# Antibody Fv design against a gammaproteobacterial helix-turn-helix protein

Target, a helix-turn-helix protein from Gammaproteobacteria: MTRNMNTPVARWRARMGLSQRAAAEALGMALSSYQDQERGINRQTGQPIRTPLTLLLACAAIERGIAPVE

Starting Fv, with heavy (HC) and light (LC) chains each numbered sequentially: VH: QVQLVQSGAEVKKPGSSVKVSCKASGGTYPILYLGWVRQAPGQGLEWVGSVIPVLDHTNYARKFQGRVTITADKSSNIAYMELTSLRFEDTAVYYCARMLNSYESGLPESQSVTLDVWGQGTTVTVSS VL: QSALTQPPSASGSPGQSVTISCTGTYNDIGAYDGVSWYQQHAGKVPKLMIFEVSKRLSGVPDRFSGSKSGNTASLTVSGLQAEDEADYYCSSLDVDTGYLVFGGGTKLTVL

Modelled complex:
Amino acid sequence: MTRNMNTPVARWRARMGLSQRAAAEALGMALSSYQDQERGINRQTGQPIRTPLTLLLACAAIERGIAPVE
Amino acid sequence: QVQLVQSGAEVKKPGSSVKVSCKASGGTYPILYLGWVRQAPGQGLEWVGSVIPVLDHTNYARKFQGRVTITADKSSNIAYMELTSLRFEDTAVYYCARMLNSYESGLPESQSVTLDVWGQGTTVTVSS
Amino acid sequence: QSALTQPPSASGSPGQSVTISCTGTYNDIGAYDGVSWYQQHAGKVPKLMIFEVSKRLSGVPDRFSGSKSGNTASLTVSGLQAEDEADYYCSSLDVDTGYLVFGGGTKLTVL
């Protein structure tokens, strides 16, 4: 299957050297939810997905080595 | 300027294990991604595996699955690669290398794993 | 396992241009701009030259340039000089496995 590498989370995953399963685990997401975000289209509705700000910030934090708040 | 300094050369017997260390110094940011690459005599570069310390995540090339363990100690800035059940074909120079960090380098953020700083290499010789 | 395909050797005379190819798949080269090129002189550690297909690391001469078309990336060395004699490796991430994949290497000889 052809990967969509044009979404922010897909580019983040490539920078981190992660498989989709590992990326989902790192973000605390179900694999199917992560895959929808990476594809940029909800597979059930066919509608575009806007990447949530919280998800973008999580990707940035992980990339900079910032630990979760406690 | 970040430097990666590796432990010294090792001579090992078949069936034994080797543990190579890689210490990062001189940087202001944590190591975000550390990779291990080996090169057998006269051969090309071969991926061994990686660690992402903030995630405690490792990824091992299929060829090494079950024989390699890569760890990182964030408090000391030292990473380790341990290879077990050594064979003659494991004779190689083992390099650690880190992912380009745009916040340290001032360079544009990469779109993929890019190894910008390499250790000096650790020669592991497996002989009987 | 999977490897990027490079010619095992390339050569040129001083002042000429040489292009080294690096062929992979959609998942490692075609889908995104993730190709890096490393130079390794005999007995030395590899050195990053080009990242993101075409971006030169600081201090790398502009006679080194990178490009890609489809699933094939290329490193072009123009104005060839004696010190360019080295082994050259391409690499990229396989986005399905998360493994970094290297080409087999190209020995560049300056005649």
């Amino acid at each position: 299957m052809t990967r969509n590498m044009n979404t922010p989370v897909a580019r983040w995953r490539a920078r981190m050297g992660l498989s989709q399963r590992a990326a989902a685990e790192a973000l605390g997401m179900a694999l199917s939810s992560y895959q929808d975000q990476e594809r940029g289209i909800n597979r059930q509705t066919g509608q575009p997905i806007r990447t949530p700000l919280t998800l973008l910030l999580a990707c940035a934090a992980i990339e900079r080595g910032i630990a979760p708040v406690e | 300027q970040v430097q990666l300094v590796q432990s010294g050369a090792e001579v090992k017997k078949p069936g034994s294990s080797v543990k190579v260390s890689c210490k990062a110094s001189g940087g202001t940011y944590p190591i975000l991604y550390l990779g291990w690459v080996r090169q057998a005599p006269g051969q090309g570069l071969e991926w061994v595996g990686s660690v992402i310390p903030v995630l405690d995540h490792t990824n091992y090339a299929r060829k090494f699955q079950g024989r390699v363990t890569i760890t990182a100690d964030k408090s000391s800035n030292i990473a380790y690669m341990e290879l077990t059940s050594l064979r003659f074909e494991d004779t190689a120079v083992y390099y650690c290398a880190r992912m380009l960090n745009s916040y340290e380098s001032g360079l544009p953020e990469s779109q993929s794993v890019t190894l910008d700083v390499w250790g000096q290499g650790t020669t592991v010789t497996v002989s009987s | 396992q999977s490897a990027l395909t490079q010619p095992p050797s390339a050569s040129g005379s001083p002042g000429q241009s040489v292009t080294i190819s690096c062929t992979g798949t959609y998942n490692d080269i075609g889908a995104y701009d993730g190709v890096s090129w490393y130079q390794q002189h005999a007995g030395k550690v590899p050195k990053l030259m080009i990242f993101e297909v075409s971006k030169r690391l600081s201090g790398v001469p502009d006679r080194f340039s990178g490009s890609k078309s489809g699933n094939t990336a290329s490193l072009t060395v123009s104005g060839l000089q004696a010190e360019d004699e080295a082994d050259y490796y391409c690499s990229s991430l396989d986005v399905d496995t998360g493994y970094l994949v290297f080409g087999g290497g190209t020995k560049l000889t300056v005649l």

All structures and outcomes here reflect a model's prediction of the interface, not laboratory measurements.

## Trial 1: HC S110R

Against the target, the HC S110R variant is predicted to perform far worse than the parent sequence. The CDR-H3 serine only grazes target R15, and with arginine the model cannot place the binder reliably. Repulsion from target R11 and R15 is a plausible cause. The parent is kept.

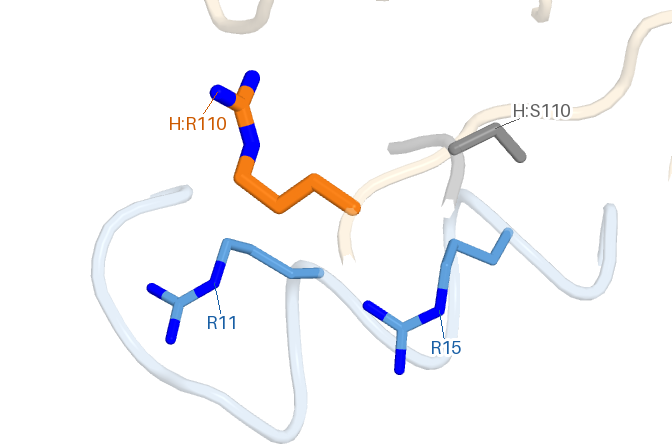
HC S110R near target R11 and R15, with the old side chain gray, the new one orange and target residues blue. Dashes in these pictures mark polar contacts in a single prediction; the text goes by what most predictions agree on, which may be fewer bonds.

## Trial 2: LC D96W

Model output for LC D96W: essentially unaltered binding. The CDR-L3 aspartate forms a salt bridge with target R3, whereas tryptophan just brushes target M1 and S19. LC V95 also loses target R3, while HC M99 gains target R15. The salt bridge seems dispensable here, but the parent stays.

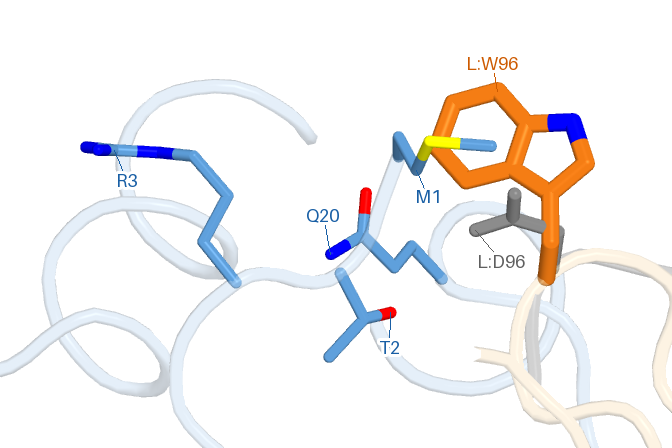
LC D96W with target M1, T2, R3 and Q20.

## Trial 3: HC H57P

Taken on its own, HC H57P appears to disfavor binding in the model. Histidine in CDR-H2 rests against target L18, while proline meets target A26 instead. Neighboring residues gain contacts, but HC V54 loses target I62. Proline's rigid backbone may shift the loop on this hydrophobic patch. Histidine is retained.

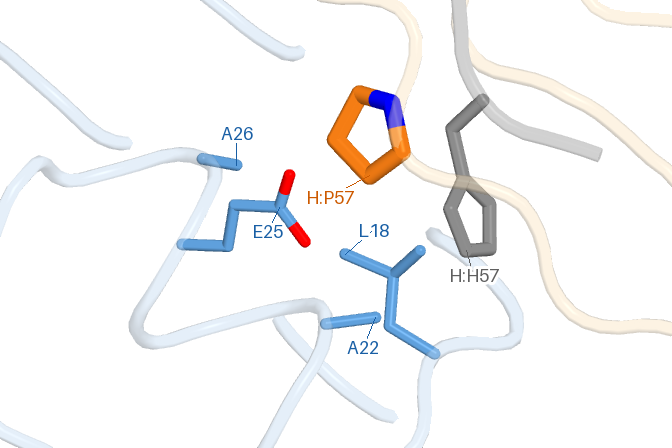
HC H57P with target L18, A22, E25 and A26.

## Trial 4: HC Y103W, HC E109Y and LC L93V

Applied to the parent sequence, HC Y103W, HC E109Y and LC L93V are together predicted to be about binding-neutral. HC W103 stays against target R64 but lacks the tyrosine's hydrogen bond. HC Y109 exchanges a salt bridge with target R15 for a hydrogen bond, and removes a negative charge beside target E63. The shorter LC V93 keeps target G17 but loses A14. Gains and losses may cancel, and none of the three is adopted.

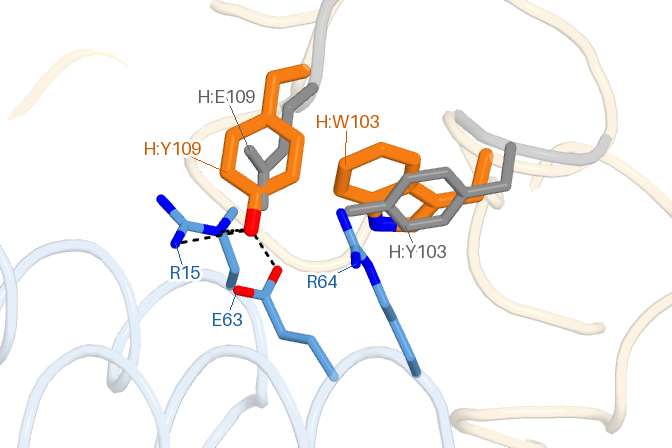
HC E109Y and HC Y103W with target R15, E63 and R64.

## Trial 5: HC S112R

For this binder, HC S112R is expected to hinder binding. Both side chains make only glancing contact with target A14 and R15, so arginine brings positive charge near R15 without finding a partner. That may explain the result, as may HC Y33 losing target M16. Serine stays.

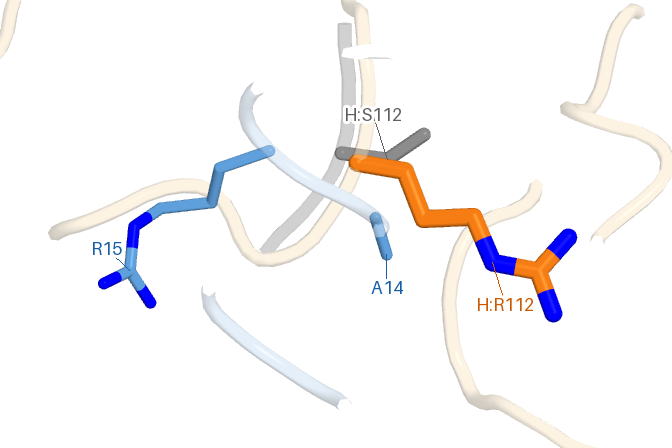
HC S112R with target A14 and R15.

## Trial 6: HC V54M

Introducing HC V54M is predicted to lower binding. Methionine keeps the CDR-H2 valine's contacts with target I62 and G65 and adds I66, so the contacts do not explain the decline. Ordering a longer, more flexible side chain may carry a cost. Valine is kept.

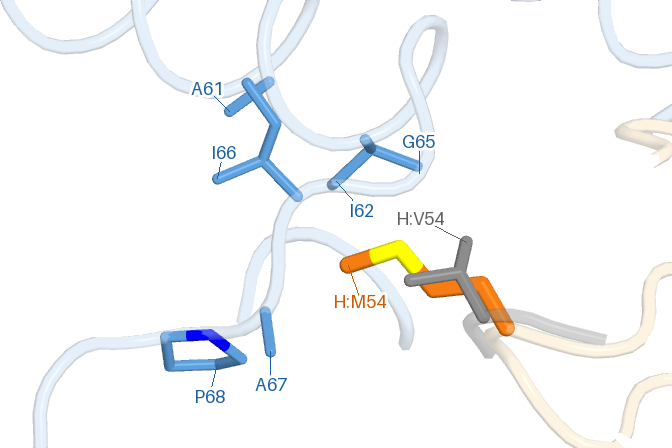
HC V54M with target A61, I62, G65, I66, A67 and P68.

## Trial 7: HC P30R

Against the target, the HC P30R variant is predicted to outperform the parent sequence. The CDR-H1 proline skims target R64, and arginine makes no consistent contact in this structure. HC V54 gains target I66, while HC L32 loses target E63. The benefit may be indirect, with the loop relaxing once proline is gone. This variant becomes the parent.

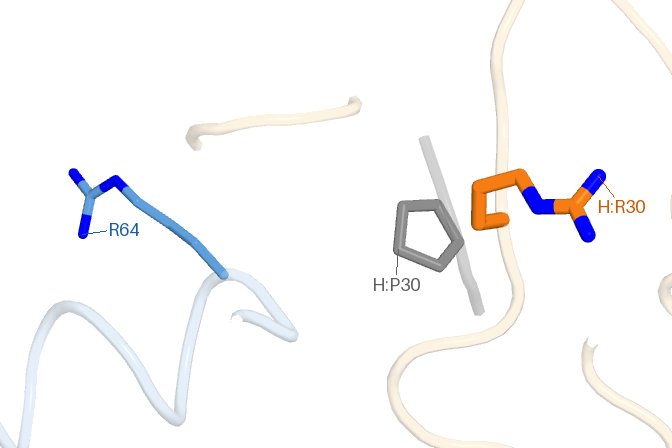
HC P30R with target R64.

## Trial 8: LC G98A

Model output for LC G98A: improved binding. Glycine in CDR-L3 hardly reaches the target loop from G17 to S19, whereas alanine sits against L18 and S19. Its methyl group probably fills a small gap and may steady the backbone. HC L55, HC Y103 and HC Q111 also gain contacts, with target L18, E63 and R11 respectively. The substitution is carried forward.

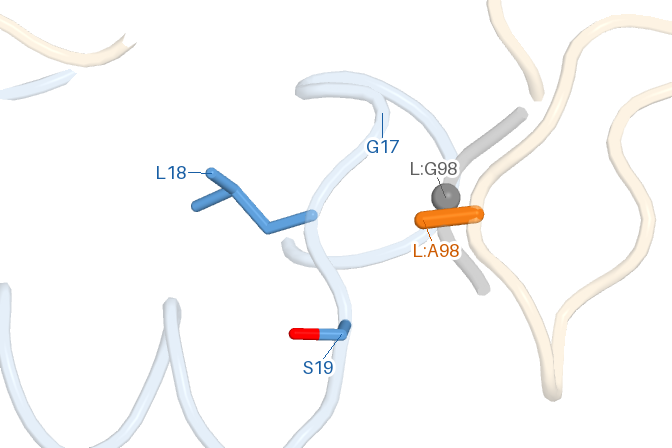
LC G98A with target G17, L18 and S19.

## Trial 9: HC M99K

Taken on its own, HC M99K appears to favor binding in the prediction. Methionine in CDR-H3 only skirts target R15 and M16, while lysine lies against R15. HC Y103 gains a hydrogen bond to target E63, although HC V113 loses its backbone bond to target A14 and HC Q111 leaves target R11. Nearby target E63 may make the added positive charge acceptable. Lysine joins the parent sequence.

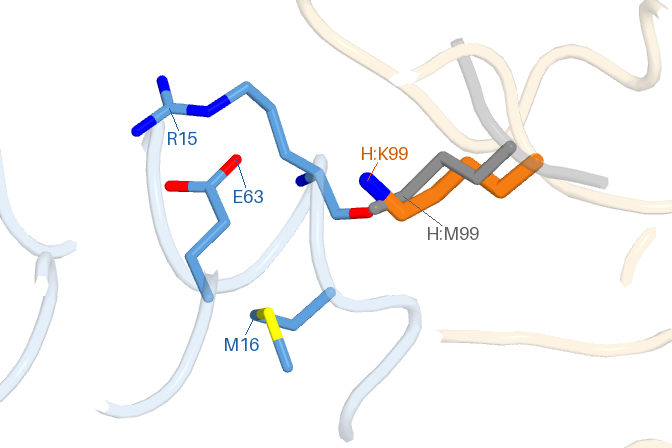
HC M99K with target R15, M16 and E63.

## Trial 10: HC Y33H, HC L55F and LC Y26I

Applied to the parent sequence, HC Y33H, HC L55F and LC Y26I disfavor predicted binding. HC position 33 remains marginal at target M16. HC F55 covers target L18, A26 and I62 as leucine does, but HC I52 loses L18. LC I26 gives up the tyrosine's contact with target T2 and its hydrogen bond to the target R3 backbone. Either loss could matter, and no single substitution can be blamed. The parent is unchanged.

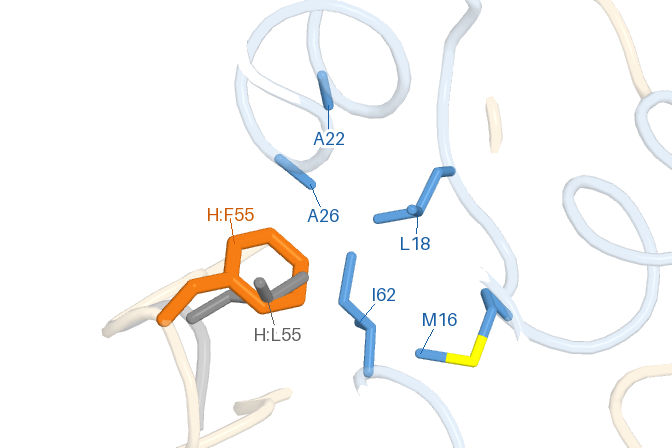
HC L55F with target M16, L18, A22, A26 and I62.

## Trial 11: HC L32Q, HC Q111Y and LC V95D

For this binder, combining HC L32Q, HC Q111Y and LC V95D hinders modelled binding. Both HC positions gain firmer contacts: Q32 hydrogen-bonds to the target E63 backbone, and Y111 leans on target R11. LC D95 forms salt bridges with target R3 and R13, but loses valine's contact with target M5 and its backbone bond to R13. HC R30 also loses the hydrogen bonds it makes in the current parent, to the backbone of target R64 and G65. The new polar contacts apparently fail to compensate, and the set is dropped.

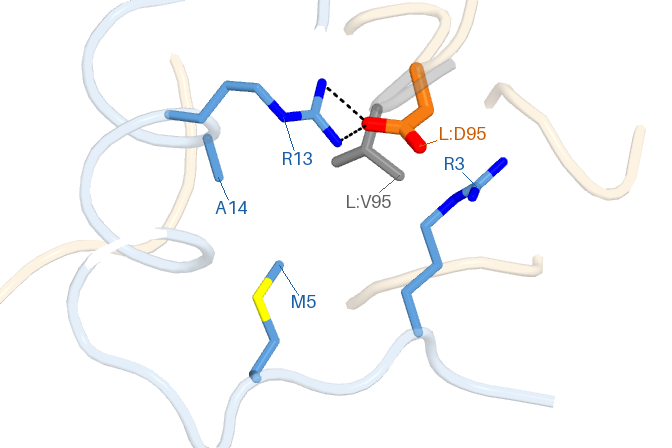
LC V95D with target R3, M5, R13 and A14.

## Trial 12: LC A98E

Introducing LC A98E is predicted to lower binding sharply. Glutamate keeps alanine's contacts with target L18 and S19 and adds a hydrogen bond to the S19 backbone. Target E63 trades its bond to HC Y103 for a salt bridge with HC K99. These contacts do not account for so large a drop, though partly burying a charge beside a leucine could. Alanine stays.

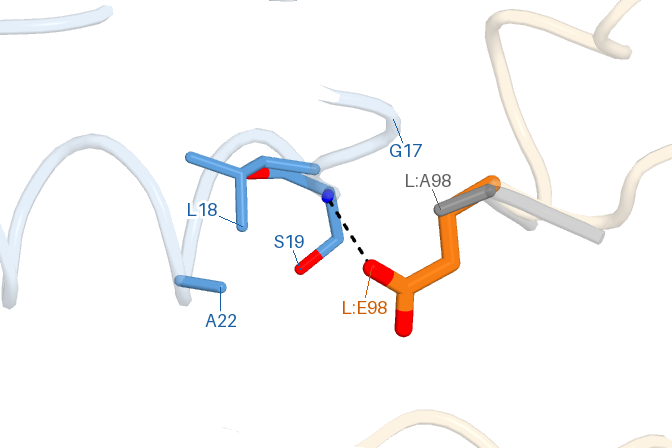
LC A98E with target G17, L18, S19 and A22.

## Trial 13: HC S102T

Against the target, the HC S102T variant is predicted to perform on par with the parent sequence. Neither residue engages the target consistently, which may explain why the extra methyl group is tolerated. HC Y103 loses target E63 and LC Y32 loses target A14, at no clear cost. The parent is retained.

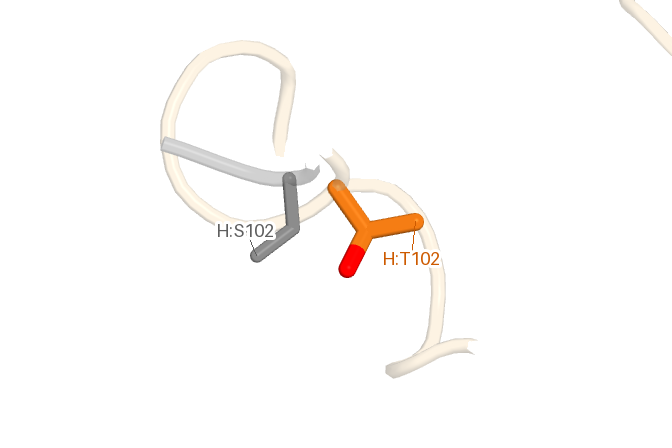
HC S102T, with no target residue close enough to draw.

## Trial 14: HC R30K

Model output for HC R30K: roughly unchanged binding. Arginine hydrogen-bonds to the backbone of target R64 and G65, whereas lysine has no lasting contact. Those bonds therefore seem to contribute little, which fits an indirect benefit from replacing proline. Arginine remains.

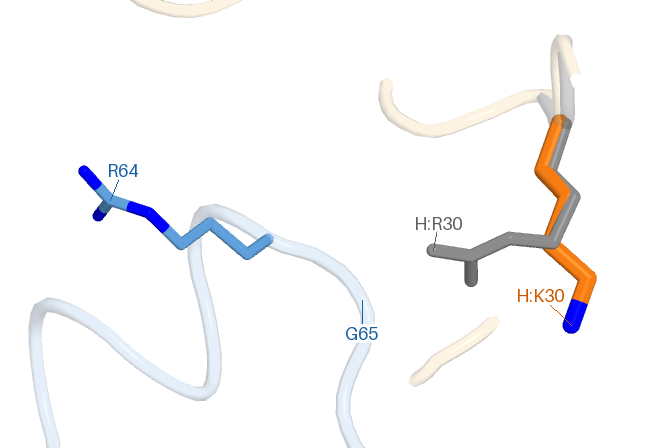
HC R30K with target R64 and G65.

## Trial 15: HC S102T, HC L115F and LC V95I

Taken together, HC S102T, HC L115F and LC V95I appear to favor binding in the model. Neither HC position contacts the target reliably, before or after. LC I95 keeps valine's contacts with target R3 and M5 and its backbone bond to R13, and adds packing against R13 and A14. HC E109 and HC Q111 gain contacts with target R11, while HC Y103 loses its bond to target E63. A snugger isoleucine is an attractive explanation, but only HC S102T has been tried alone, with a neutral result. All three are carried forward.

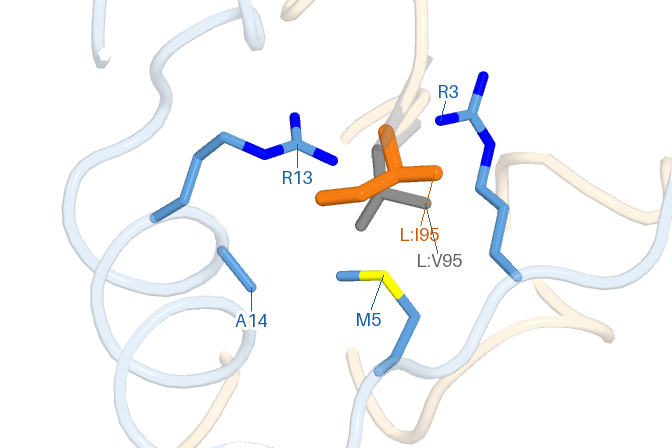
LC V95I with target R3, M5, R13 and A14.

## Trial 16: HC S110R, LC I95R and LC D96W

Applied to the parent sequence, HC S110R, LC I95R and LC D96W are predicted to disfavor binding. HC R110 gains a backbone hydrogen bond to target R15, which serine only grazes. LC R95 keeps target M5 and the backbone bond, but loses packing against target R3, R13 and A14 and puts like charge beside R13. LC W96 forfeits the salt bridge with target R3. All three make the binder more positive against a basic surface, a likely liability, though their shares are unresolved. The parent stands.

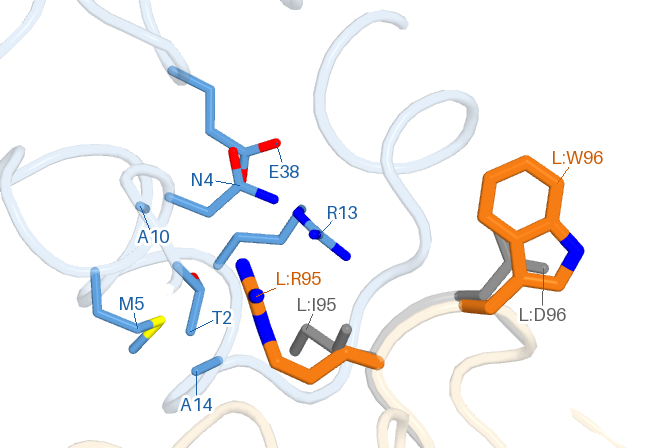
LC I95R and LC D96W with target T2, N4, M5, A10, R13, A14 and E38.

## Final design

The best design comes from trial 15 and carries HC P30R, M99K, S102T and L115F with LC V95I and G98A. Its interface is confidently modelled, and it is predicted to bind far better than the starting Fv.

Final sequence: VH: QVQLVQSGAEVKKPGSSVKVSCKASGGTYRILYLGWVRQAPGQGLEWVGSVIPVLDHTNYARKFQGRVTITADKSSNIAYMELTSLRFEDTAVYYCARKLNTYESGLPESQSVTFDVWGQGTTVTVSS VL: QSALTQPPSASGSPGQSVTISCTGTYNDIGAYDGVSWYQQHAGKVPKLMIFEVSKRLSGVPDRFSGSKSGNTASLTVSGLQAEDEADYYCSSLDIDTAYLVFGGGTKLTVL

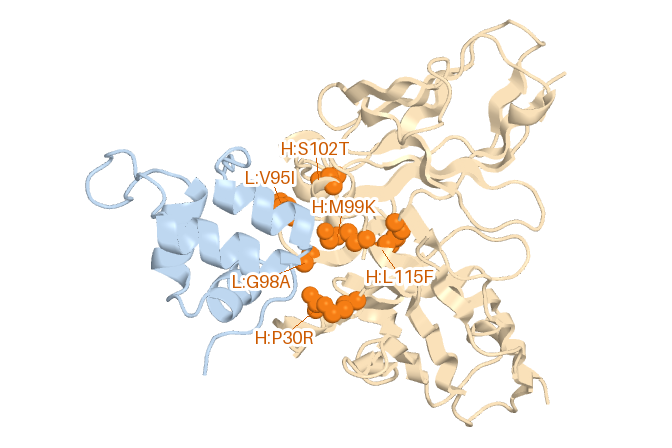
The final complex, with the target pale blue, the binder pale orange and side chains that differ from the start as orange spheres.

## What the target favors

Along the target's basic N-terminal stretch, the predictions favor a branched hydrophobic residue at LC 95, against target R3, M5, R13 and A14, flanked by tyrosines at LC 26 and LC 32. HC E109, LC E52 and LC D96 pair with target arginines, although the salt bridges from HC E109 and LC D96 appear replaceable. Lysine suits HC 99, between target R15 and E63.

The target's hydrophobic patch of M16, L18, A26 and I62 is covered by HC Y33, I52, L55 and H57, with HC V54 alongside at target G65. At LC 98, against target L18 and S19, the predictions prefer a small nonpolar side chain. Near target E63 and R64, HC 103 takes an aromatic residue, and HC 30 does about equally well with arginine or lysine.

The predictions argue most strongly against arginine at HC 110 and glutamate at LC 98. They also disfavor arginine at HC 112, proline at HC 57 and methionine at HC 54. Charge at LC 95 is suspect, though it is tested only in combinations.